Researcher: The target is a dinitrogenase iron-molybdenum cofactor biosynthesis domain-containing protein: MRPTIVLLSPPQDHQRIAMRIQNAGIYTQGATSDRLDRGEYRFGVDTSEGVLRGFDKDELDEISHRFDGGFQAILLEYSGVRCIRGLLRAILQGASGLLDTNYGELVEYEEVLARFLREPLWDWRSTAAG

The starting antibody Fv, numbered sequentially along each chain, is: VH: QVQLQESGPGLVKPSETLSLTCTVSGFPLSRFGVHWVRQAPGKGLEWLGVILDPGFAVYNTPFTSRLTISVDTSKNQFSLKLSSVTAADTAVYYCARSVFRIIIHWGQGTLVTVSS VL: EIVLTQSPDFQSVTPKEKVTITCRASQSVGKSLHWYQQKPDQSPKLLIKHVSTLESGIPSRFSGSGSGTDFTLTINSLEAEDAATYYCQQSRRYPWTFGQGTKLEIK

Backbone model:
């Protein structure tokens, strides 16, 4: 099973990020999820309202404390952090929201980008991510 | 509703391996944070470690050589194995679930006594 | 390892009094500091997360404050059912750590 992350954004930023994803490579719509081909890497993309139904009440409560208004979700399926790092740098610049690493962290987009620069080997799937 | 329940033998002989199971329900096993925490009688809480995916566990420093935390997602079971036990390992053992680095849900705990 | 030191270790208190418990971290934990209550023979229960946010169902007489290395749990009008041991806990860095605990008893 390929790992996933979730991008959680206010509606304005959600639309911006969704459009950046569609323009980040060869984008193909599918029946259950979309696909982005960027260089040699393939990403699964789900922008549907069903993404939030994958969170339980405790998770949604915690996320809601981090936003003043509503938020929307994009699920990205990827092969490894080193392959998704380039995509995130391309789509998150200047946008507001939280990356759910699916490894226990909610990280603001600005901090995600700053960590990639500060800690080039940062991988939320390893102990060094601490 | 999230539930965690510890189970295992209440008595373990010195030098043997303490083996516990935490059976869980009510949250997705596609992502999880399950911790083991223990409390010796009359003492405070001691964090033992966490498992975040079948190949990724983090252990408290004193336990790195003796402790293994694992998961069987098909059985909704998390396991703790602590080798070479002594009387100092007598404690109530809790499994607990974290959400975004906050431990929210706790099992009832199970007392393990290390005695001959 | 981030060491959390609570004060006091023990306090015998009268109902309706204001109680203050402190937690000092050996290095900054930002806002990754949480408080738990443990009543006799029970599992710990989350009271306050991220320094000052009350968990759902927790009475408003509980509050938390602080930042960085110095944190406070306050019970503004102690009730008999608040007799328990209180722990601070940091989730900033592995290994996660708890304070040694503060036991409150009713006089």
């Amino acid at each position: 099973m390929r790992p996933t992350i979730v991008l959680l954004s206010p509606p304005q930023d959600h639309q911006r990020i969704a459009m950046r994803i569609q323009n980040a490579g060869i984008y193909t719509q599918g029946a259950t999820s979309d696909r982005l081909d960027r260089g040699e890497y393939r990403f699964g993309v789900d922008t549907s309202e069903g993404v939030l139904r994958g969170f339980d009440k405790d998770e949604l409560d915690e996320i809601s404390h981090r936003f003043d208004g509503g938020f929307q979700a994009i699920l990205l399926e990827y092969s490894g952090v080193r392959c998704i790092r380039g995509l995130l740098r391309a789509i998150l610049q200047g946008a507001s929201g939280l990356l759910d690493t699916n490894y226990g962290e909610l990280v603001e987009y600005e901090e995600v980008l700053a960590r990639f620069l500060r800690e080039p080997l940062w991988d939320w799937r390893s102990t060094a991510a601490g | 509703q999230v539930q965690l329940q510890e189970s295992g033998p209440g008595l373990v002989k010195p030098s043997e391996t303490l083996s516990l199971t935490c059976t869980v329900s009510g949250f997705p096993l596609s992502r999880f944070g399950v911790h083991w925490v223990r409390q010796a009688p009359g003492k405070g809480l001691e964090w033992l470690g966490v498992i975040l995916d079948p190949g990724f566990a983090v252990y408290n420093t004193p336990f790195t050589s003796r402790l293994t935390i694992s998961v069987d997602t098909s059985k909704n079971q998390f396991s703790l194995k602590l080798s070479s036990v002594t009387a100092a390992d007598t404690a109530v053992y809790y499994c607990a679930r974290s959400v975004f680095r906050i431990i929210i849900h706790w099992g009832q705990g199970t007392l393990v006594t290390v005695s001959s | 390892e981030i060491v959390l030191t609570q004060s006091p270790d023990f306090q015998s208190v009268t109902p309706k009094e204001k109680v203050t418990i402190t937690c000092r971290a050996s290095q900054s934990v930002g806002k990754s500091l949480h408080w738990y209550q443990q009543k006799p023979d029970q599992s710990p229960k989350l009271l306050i997360k991220h320094v000052s946010t009350l968990e759902s169902g927790i009475p408003s007489r509980f509050s938390g404050s602080g930042s960085g290395t110095d944190f406070t749990l306050t019970i503004n009008s102690l009730e008999a059912e608040d007799a328990a041991t209180y722990y601070c806990q940091q989730s900033r860095r592995y290994p996660w750590t708890f304070g040694q605990g503060t036991k409150l008893e009713i006089k």

Modeller: All structures and binding effects here are computed predictions, not measurements.

Researcher: Is heavy-chain F56Y/F100R likely to hurt the interaction?

Modeller: Yes, it is predicted to hurt badly. Heavy-chain Phe56 lies against target Tyr103 and Arg125 through Thr127, while Phe100, in CDR-H3, nestles among target Glu59, Glu62, Ile63, Asp100 and Leu106. The variant has no reliable bound structure. Arginine might suit those acids, but probably replaces the ring poorly against isoleucine and leucine, although either mutation could be responsible.

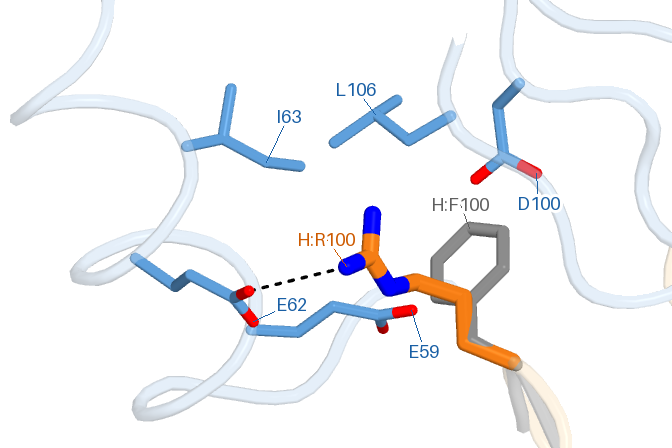
Heavy-chain F100R near target Glu59, Glu62, Ile63, Asp100 and Leu106, with the old binder overlaid on the new pose, the old side chain gray, the new orange and the target blue. These views use one predicted model apiece and draw its polar contacts as dashes; the text counts only contacts that most of the models share.

Researcher: True or false: heavy-chain F27Y binds less tightly than the starting design.

Modeller: False; predicted binding is roughly equal. This CDR-H1 phenylalanine only grazes target Asp56. Tyrosine makes fuller contact, but heavy-chain Arg31 stops packing against target Asn102, which may offset it. The starting design remains the incumbent.

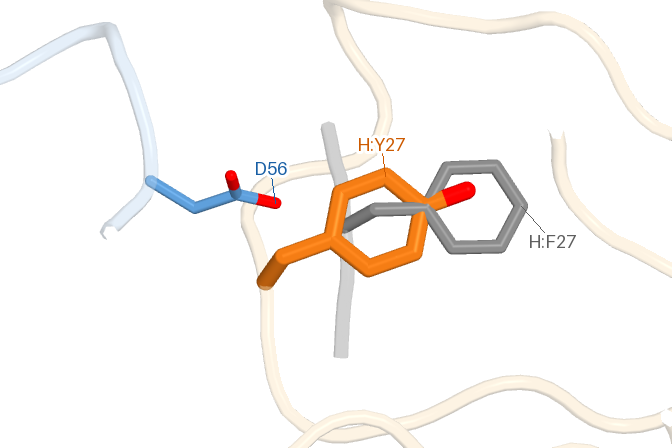
Heavy-chain F27Y beside target Asp56.

Researcher: What is your verdict on heavy-chain L52D?

Modeller: Very unfavourable; predicted binding falls steeply. Leucine at this CDR-H2 position rests against target Tyr103, and with aspartate the antibody cannot be placed confidently. A charge beside that ring probably pays for shedding water while giving up a hydrophobic contact.

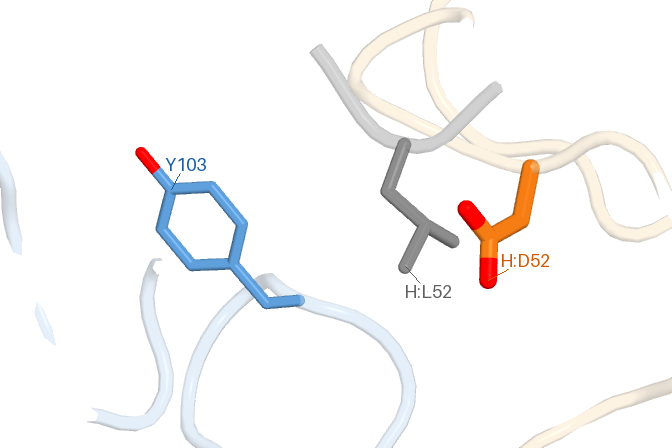
Heavy-chain L52D beside target Tyr103.

Researcher: With heavy-chain R31A/F100R, would the antibody hold on more firmly?

Modeller: No, it is expected to hold far less firmly. Heavy-chain Arg31, in CDR-H1, forms a salt bridge with target Glu59, hydrogen-bonds to Asn102 and the Gly54 backbone, and leans on Phe55. An alanine side chain cannot supply those polar bonds, and the heavy-chain Phe100 ring disappears too. No dependable pose emerges, and the two effects cannot be separated.

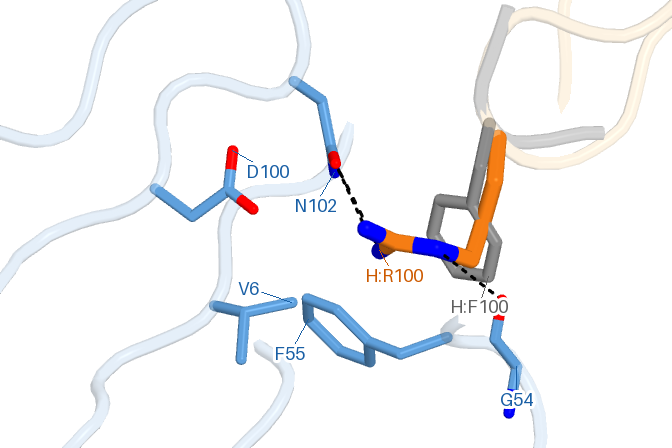
Heavy-chain F100R, with the old binder overlaid on the new pose and target Val6, Gly54, Phe55, Asp100 and Asn102 drawn.

Researcher: Identify the impact of heavy-chain L52V/F56L on binding strength.

Modeller: Predicted strength is essentially unaffected, so the incumbent stays. Both smaller side chains merely brush their predecessors' partners, and heavy-chain Asp53 loses its hydrogen bond to target Tyr103. CDR-H3 may compensate, as its Phe100 gains contact with target Phe55 and its Arg101 with target Glu105.

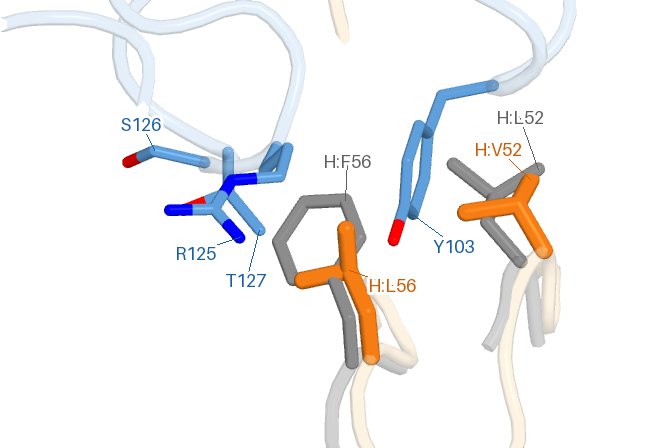
Heavy-chain L52V/F56L with target Tyr103, Arg125, Ser126 and Thr127.

Researcher: Is heavy-chain L52W/D53T likely to weaken the interaction?

Modeller: No, it is predicted to stay about the same, and neither mutation is kept. Tryptophan maintains the contact with target Tyr103 and reaches Gly104, while threonine gives up aspartate's hydrogen bond to Tyr103. Elsewhere, packing is gained at target Glu62 and lost at Asn102 and Asp58. Heavy-chain position 52 seems to accept hydrophobic side chains of quite different sizes.

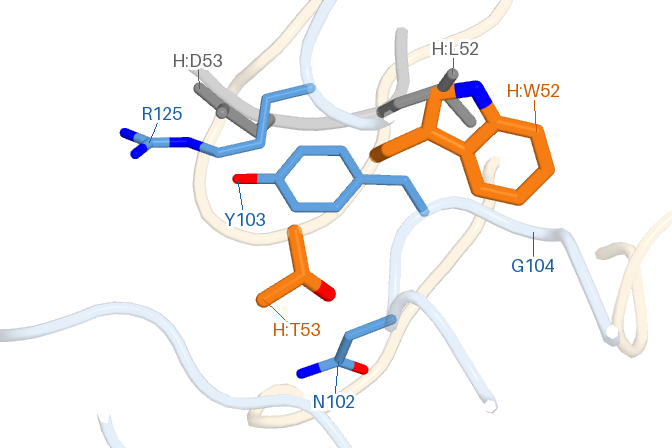
Heavy-chain L52W/D53T with target Asn102, Tyr103, Gly104 and Arg125.

Researcher: True or false: heavy-chain G26L/D53N binds less tightly than the incumbent.

Modeller: False; it is predicted to bind more tightly and becomes the incumbent. The mutated residues' own contacts do not explain this. Heavy-chain Gly26 skims target Asp56, whereas leucine finds no lasting partner, and Asn53 only brushes target Asn102 and Tyr103, without aspartate's hydrogen bond. The gains lie elsewhere in the heavy chain: Ser30 hydrogen-bonds to the target Gly54 backbone, Val99 meets target Glu62, and Arg101 meets target Glu105. The loops may settle differently, but neither mutation can take sole credit.

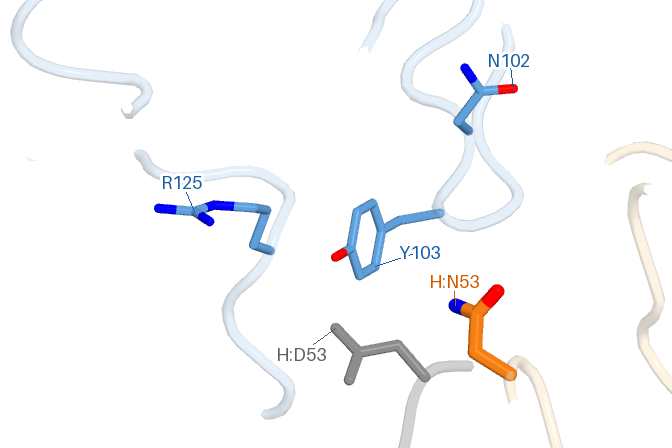
Heavy-chain D53N with target Asn102, Tyr103 and Arg125.

Researcher: What verdict would you give heavy-chain G55E on that background?

Modeller: Neutral; predicted binding is flat, and the incumbent stands. Neither residue at this CDR-H2 position steadily engages the target. The hydrogen bond from heavy-chain Ser30 to target Gly54 disappears, suggesting that it is dispensable.

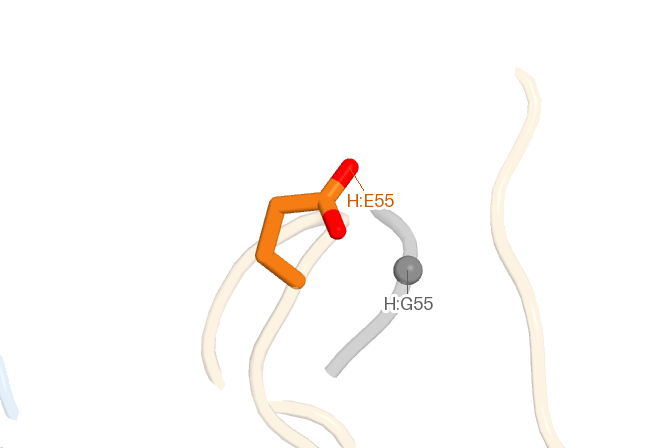
Heavy-chain G55E, with no target residue close enough to draw.

Researcher: Would heavy-chain I102V with light-chain R92L give a firmer hold?

Modeller: No, the modelled hold is about as firm as before, so neither is carried forward. Valine loses isoleucine's faint contact with target Glu62, and light-chain position 92 skims target Gly130 either way. Around target Glu62, light-chain His50 gains a hydrogen bond and the like charge of light-chain Glu55 is no longer close, but heavy-chain Val99 and Ile104 lose their packing. These changes may cancel.

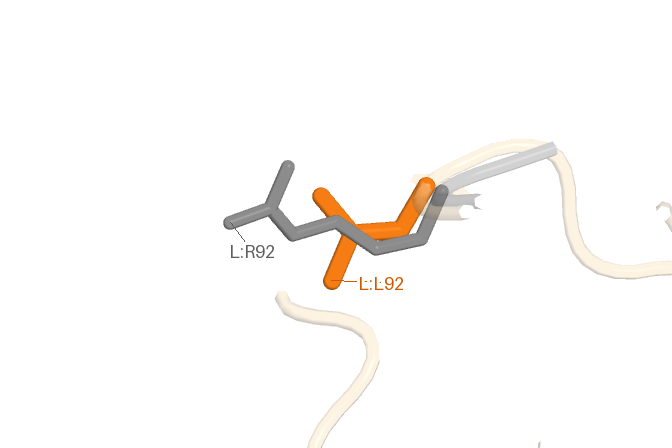
Light-chain R92L, with no target residue near enough to show.

Researcher: How does heavy-chain L29I/F100R affect binding strength?

Modeller: Predicted strength decreases sharply, and no convincing complex forms. In the incumbent, heavy-chain Leu29 hardly reaches target Asp56, while Phe100 fills the site around target Ile63 and Leu106. F100R fares badly with three different companions, this one conservative, so it is the likely cause, though it never appears alone.

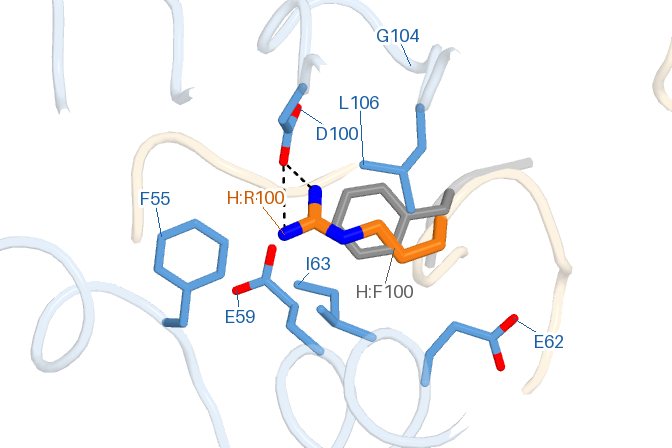
Heavy-chain F100R among target Phe55, Glu59, Glu62, Ile63, Asp100, Gly104 and Leu106.

Researcher: Is heavy-chain L29R/V99H likely to hurt binding?

Modeller: Yes, the predicted loss is large. Heavy-chain Val99 fits against target Asp58, Glu59 and Glu62 on a helix, where histidine may be too bulky. Heavy-chain Leu29 has little target contact, but this position usually points inward to support CDR-H1, so arginine could distort the loop. Without a trustworthy pose, both explanations remain open.

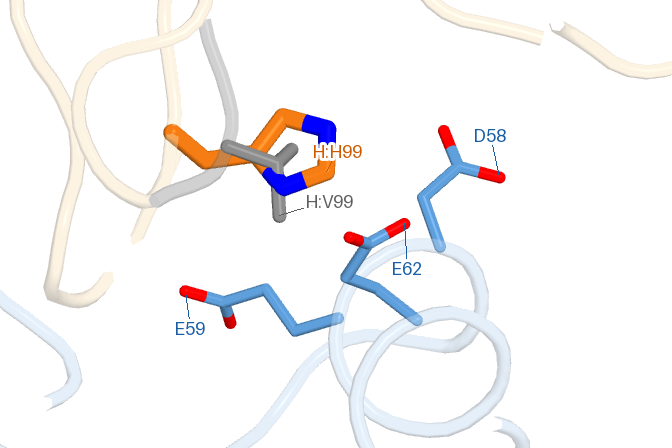
Heavy-chain V99H with target Asp58, Glu59 and Glu62.

Researcher: True or false: heavy-chain R31Y with light-chain Y94T binds less tightly than the incumbent.

Modeller: True, it is predicted to bind less tightly. The incumbent's heavy-chain Arg31 forms salt bridges with target Glu59 and Asp100 and hydrogen bonds with Gly54 and Asn102, whereas tyrosine simply rests against Asn102. Light-chain position 94 shifts from target Gly130 to Ala129, and heavy-chain Phe56 loses target Thr127. Losing arginine's polar network is a plausible cause, though the light-chain mutation may contribute.

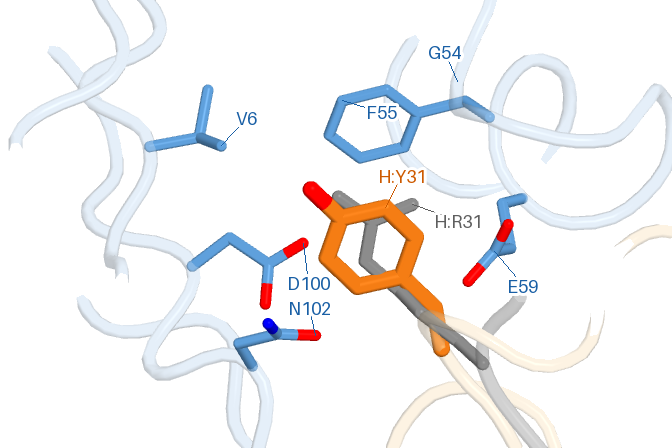
Heavy-chain R31Y with target Val6, Gly54, Phe55, Glu59, Asp100 and Asn102.

Researcher: What is your verdict on heavy-chain R101N?

Modeller: Favourable; predicted binding goes up, and this variant becomes the incumbent. Arginine at this CDR-H3 position makes a backbone-to-backbone hydrogen bond with target Gly104, lies against Gly104 and Glu105, and bonds to the Gly130 backbone. Asparagine keeps only the Gly104 contacts and adds a hydrogen bond to that residue's backbone. A short amide may secure this target loop with less flexibility to lose, apparently outweighing the packing lost by heavy-chain Ile104 and light-chain Tyr94.

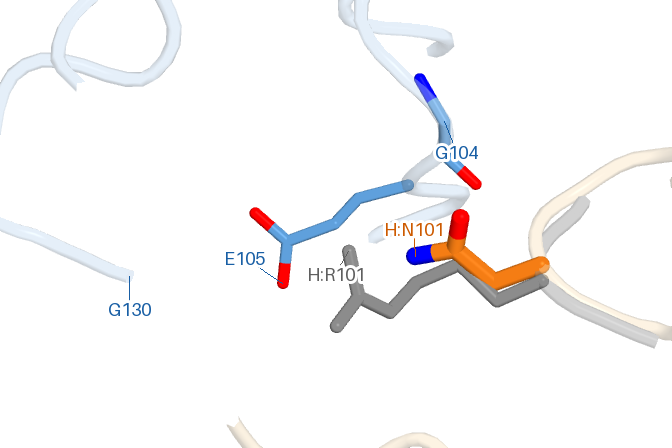
Heavy-chain R101N with target Gly104, Glu105 and Gly130.

Researcher: Would adding heavy-chain G33E make the antibody hold more firmly?

Modeller: No, it is expected to hold less firmly. This CDR-H1 glycine has no stable target contact, and glutamate only grazes target Gly104. The contacts explain little, though a larger, negative side chain may be awkward near this acidic surface.

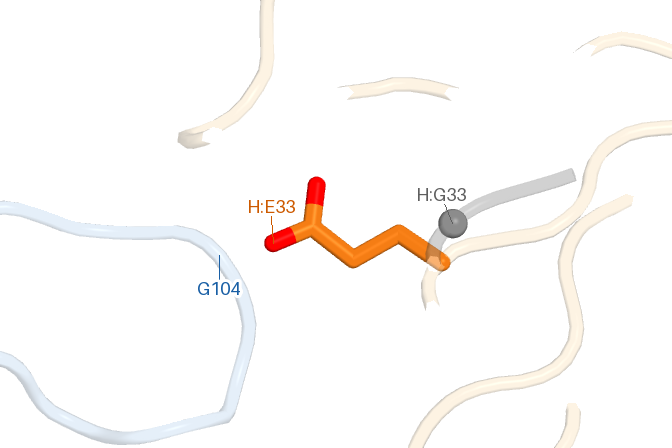
Heavy-chain G33E beside target Gly104.

Researcher: Which design comes out best overall?

Modeller: The one carrying heavy-chain G26L/D53N/R101N. It is predicted to bind far better than the start, with moderate confidence in its modelled interface. Its sequence is: VH: QVQLQESGPGLVKPSETLSLTCTVSLFPLSRFGVHWVRQAPGKGLEWLGVILNPGFAVYNTPFTSRLTISVDTSKNQFSLKLSSVTAADTAVYYCARSVFNIIIHWGQGTLVTVSS VL: EIVLTQSPDFQSVTPKEKVTITCRASQSVGKSLHWYQQKPDQSPKLLIKHVSTLESGIPSRFSGSGSGTDFTLTINSLEAEDAATYYCQQSRRYPWTFGQGTKLEIK

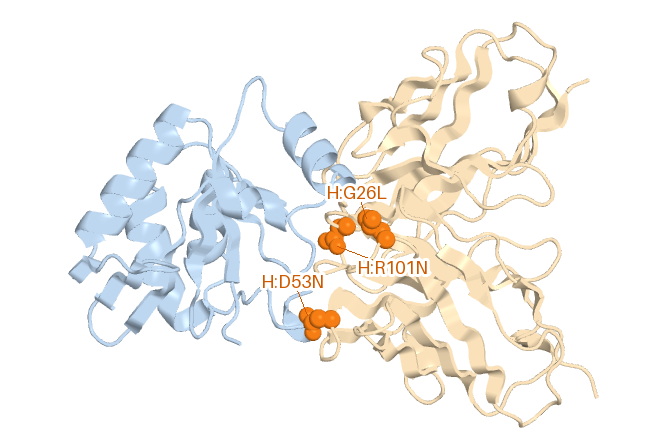
The whole final complex, with the target pale blue, the antibody pale orange and the side chains of heavy-chain G26L/D53N/R101N as orange spheres.

Researcher: What does this target want from a binder?

Modeller: The predictions favour an interface led by the heavy chain, with hydrophobic packing flanked by positive charges. Heavy-chain Phe100 supplies a ring against target Phe55, Ile63 and Leu106, and compact heavy-chain Val99 fits along the helix. Salt bridges join heavy-chain Arg31 to target Glu59 and Asp100, heavy-chain Arg97 to target Asp56 and Asp58, and light-chain Lys49 to target Glu62. Heavy-chain His105 also hydrogen-bonds to target Asp58.

Along the target's Tyr103 and Gly104, they favour hydrophobic residues at heavy-chain positions 52 and 56, with some freedom in size, and asparagine at 101 to bond to the backbone. Heavy-chain Leu26 and Asn53 are favoured as a pair, perhaps indirectly.

They disfavour acidic side chains at heavy-chain positions 33 and 52. On the less certain evidence of paired mutations, they also argue against replacing heavy-chain Arg31, introducing heavy-chain L29R/V99H, or trading heavy-chain Phe100 for arginine, however acidic its surroundings look.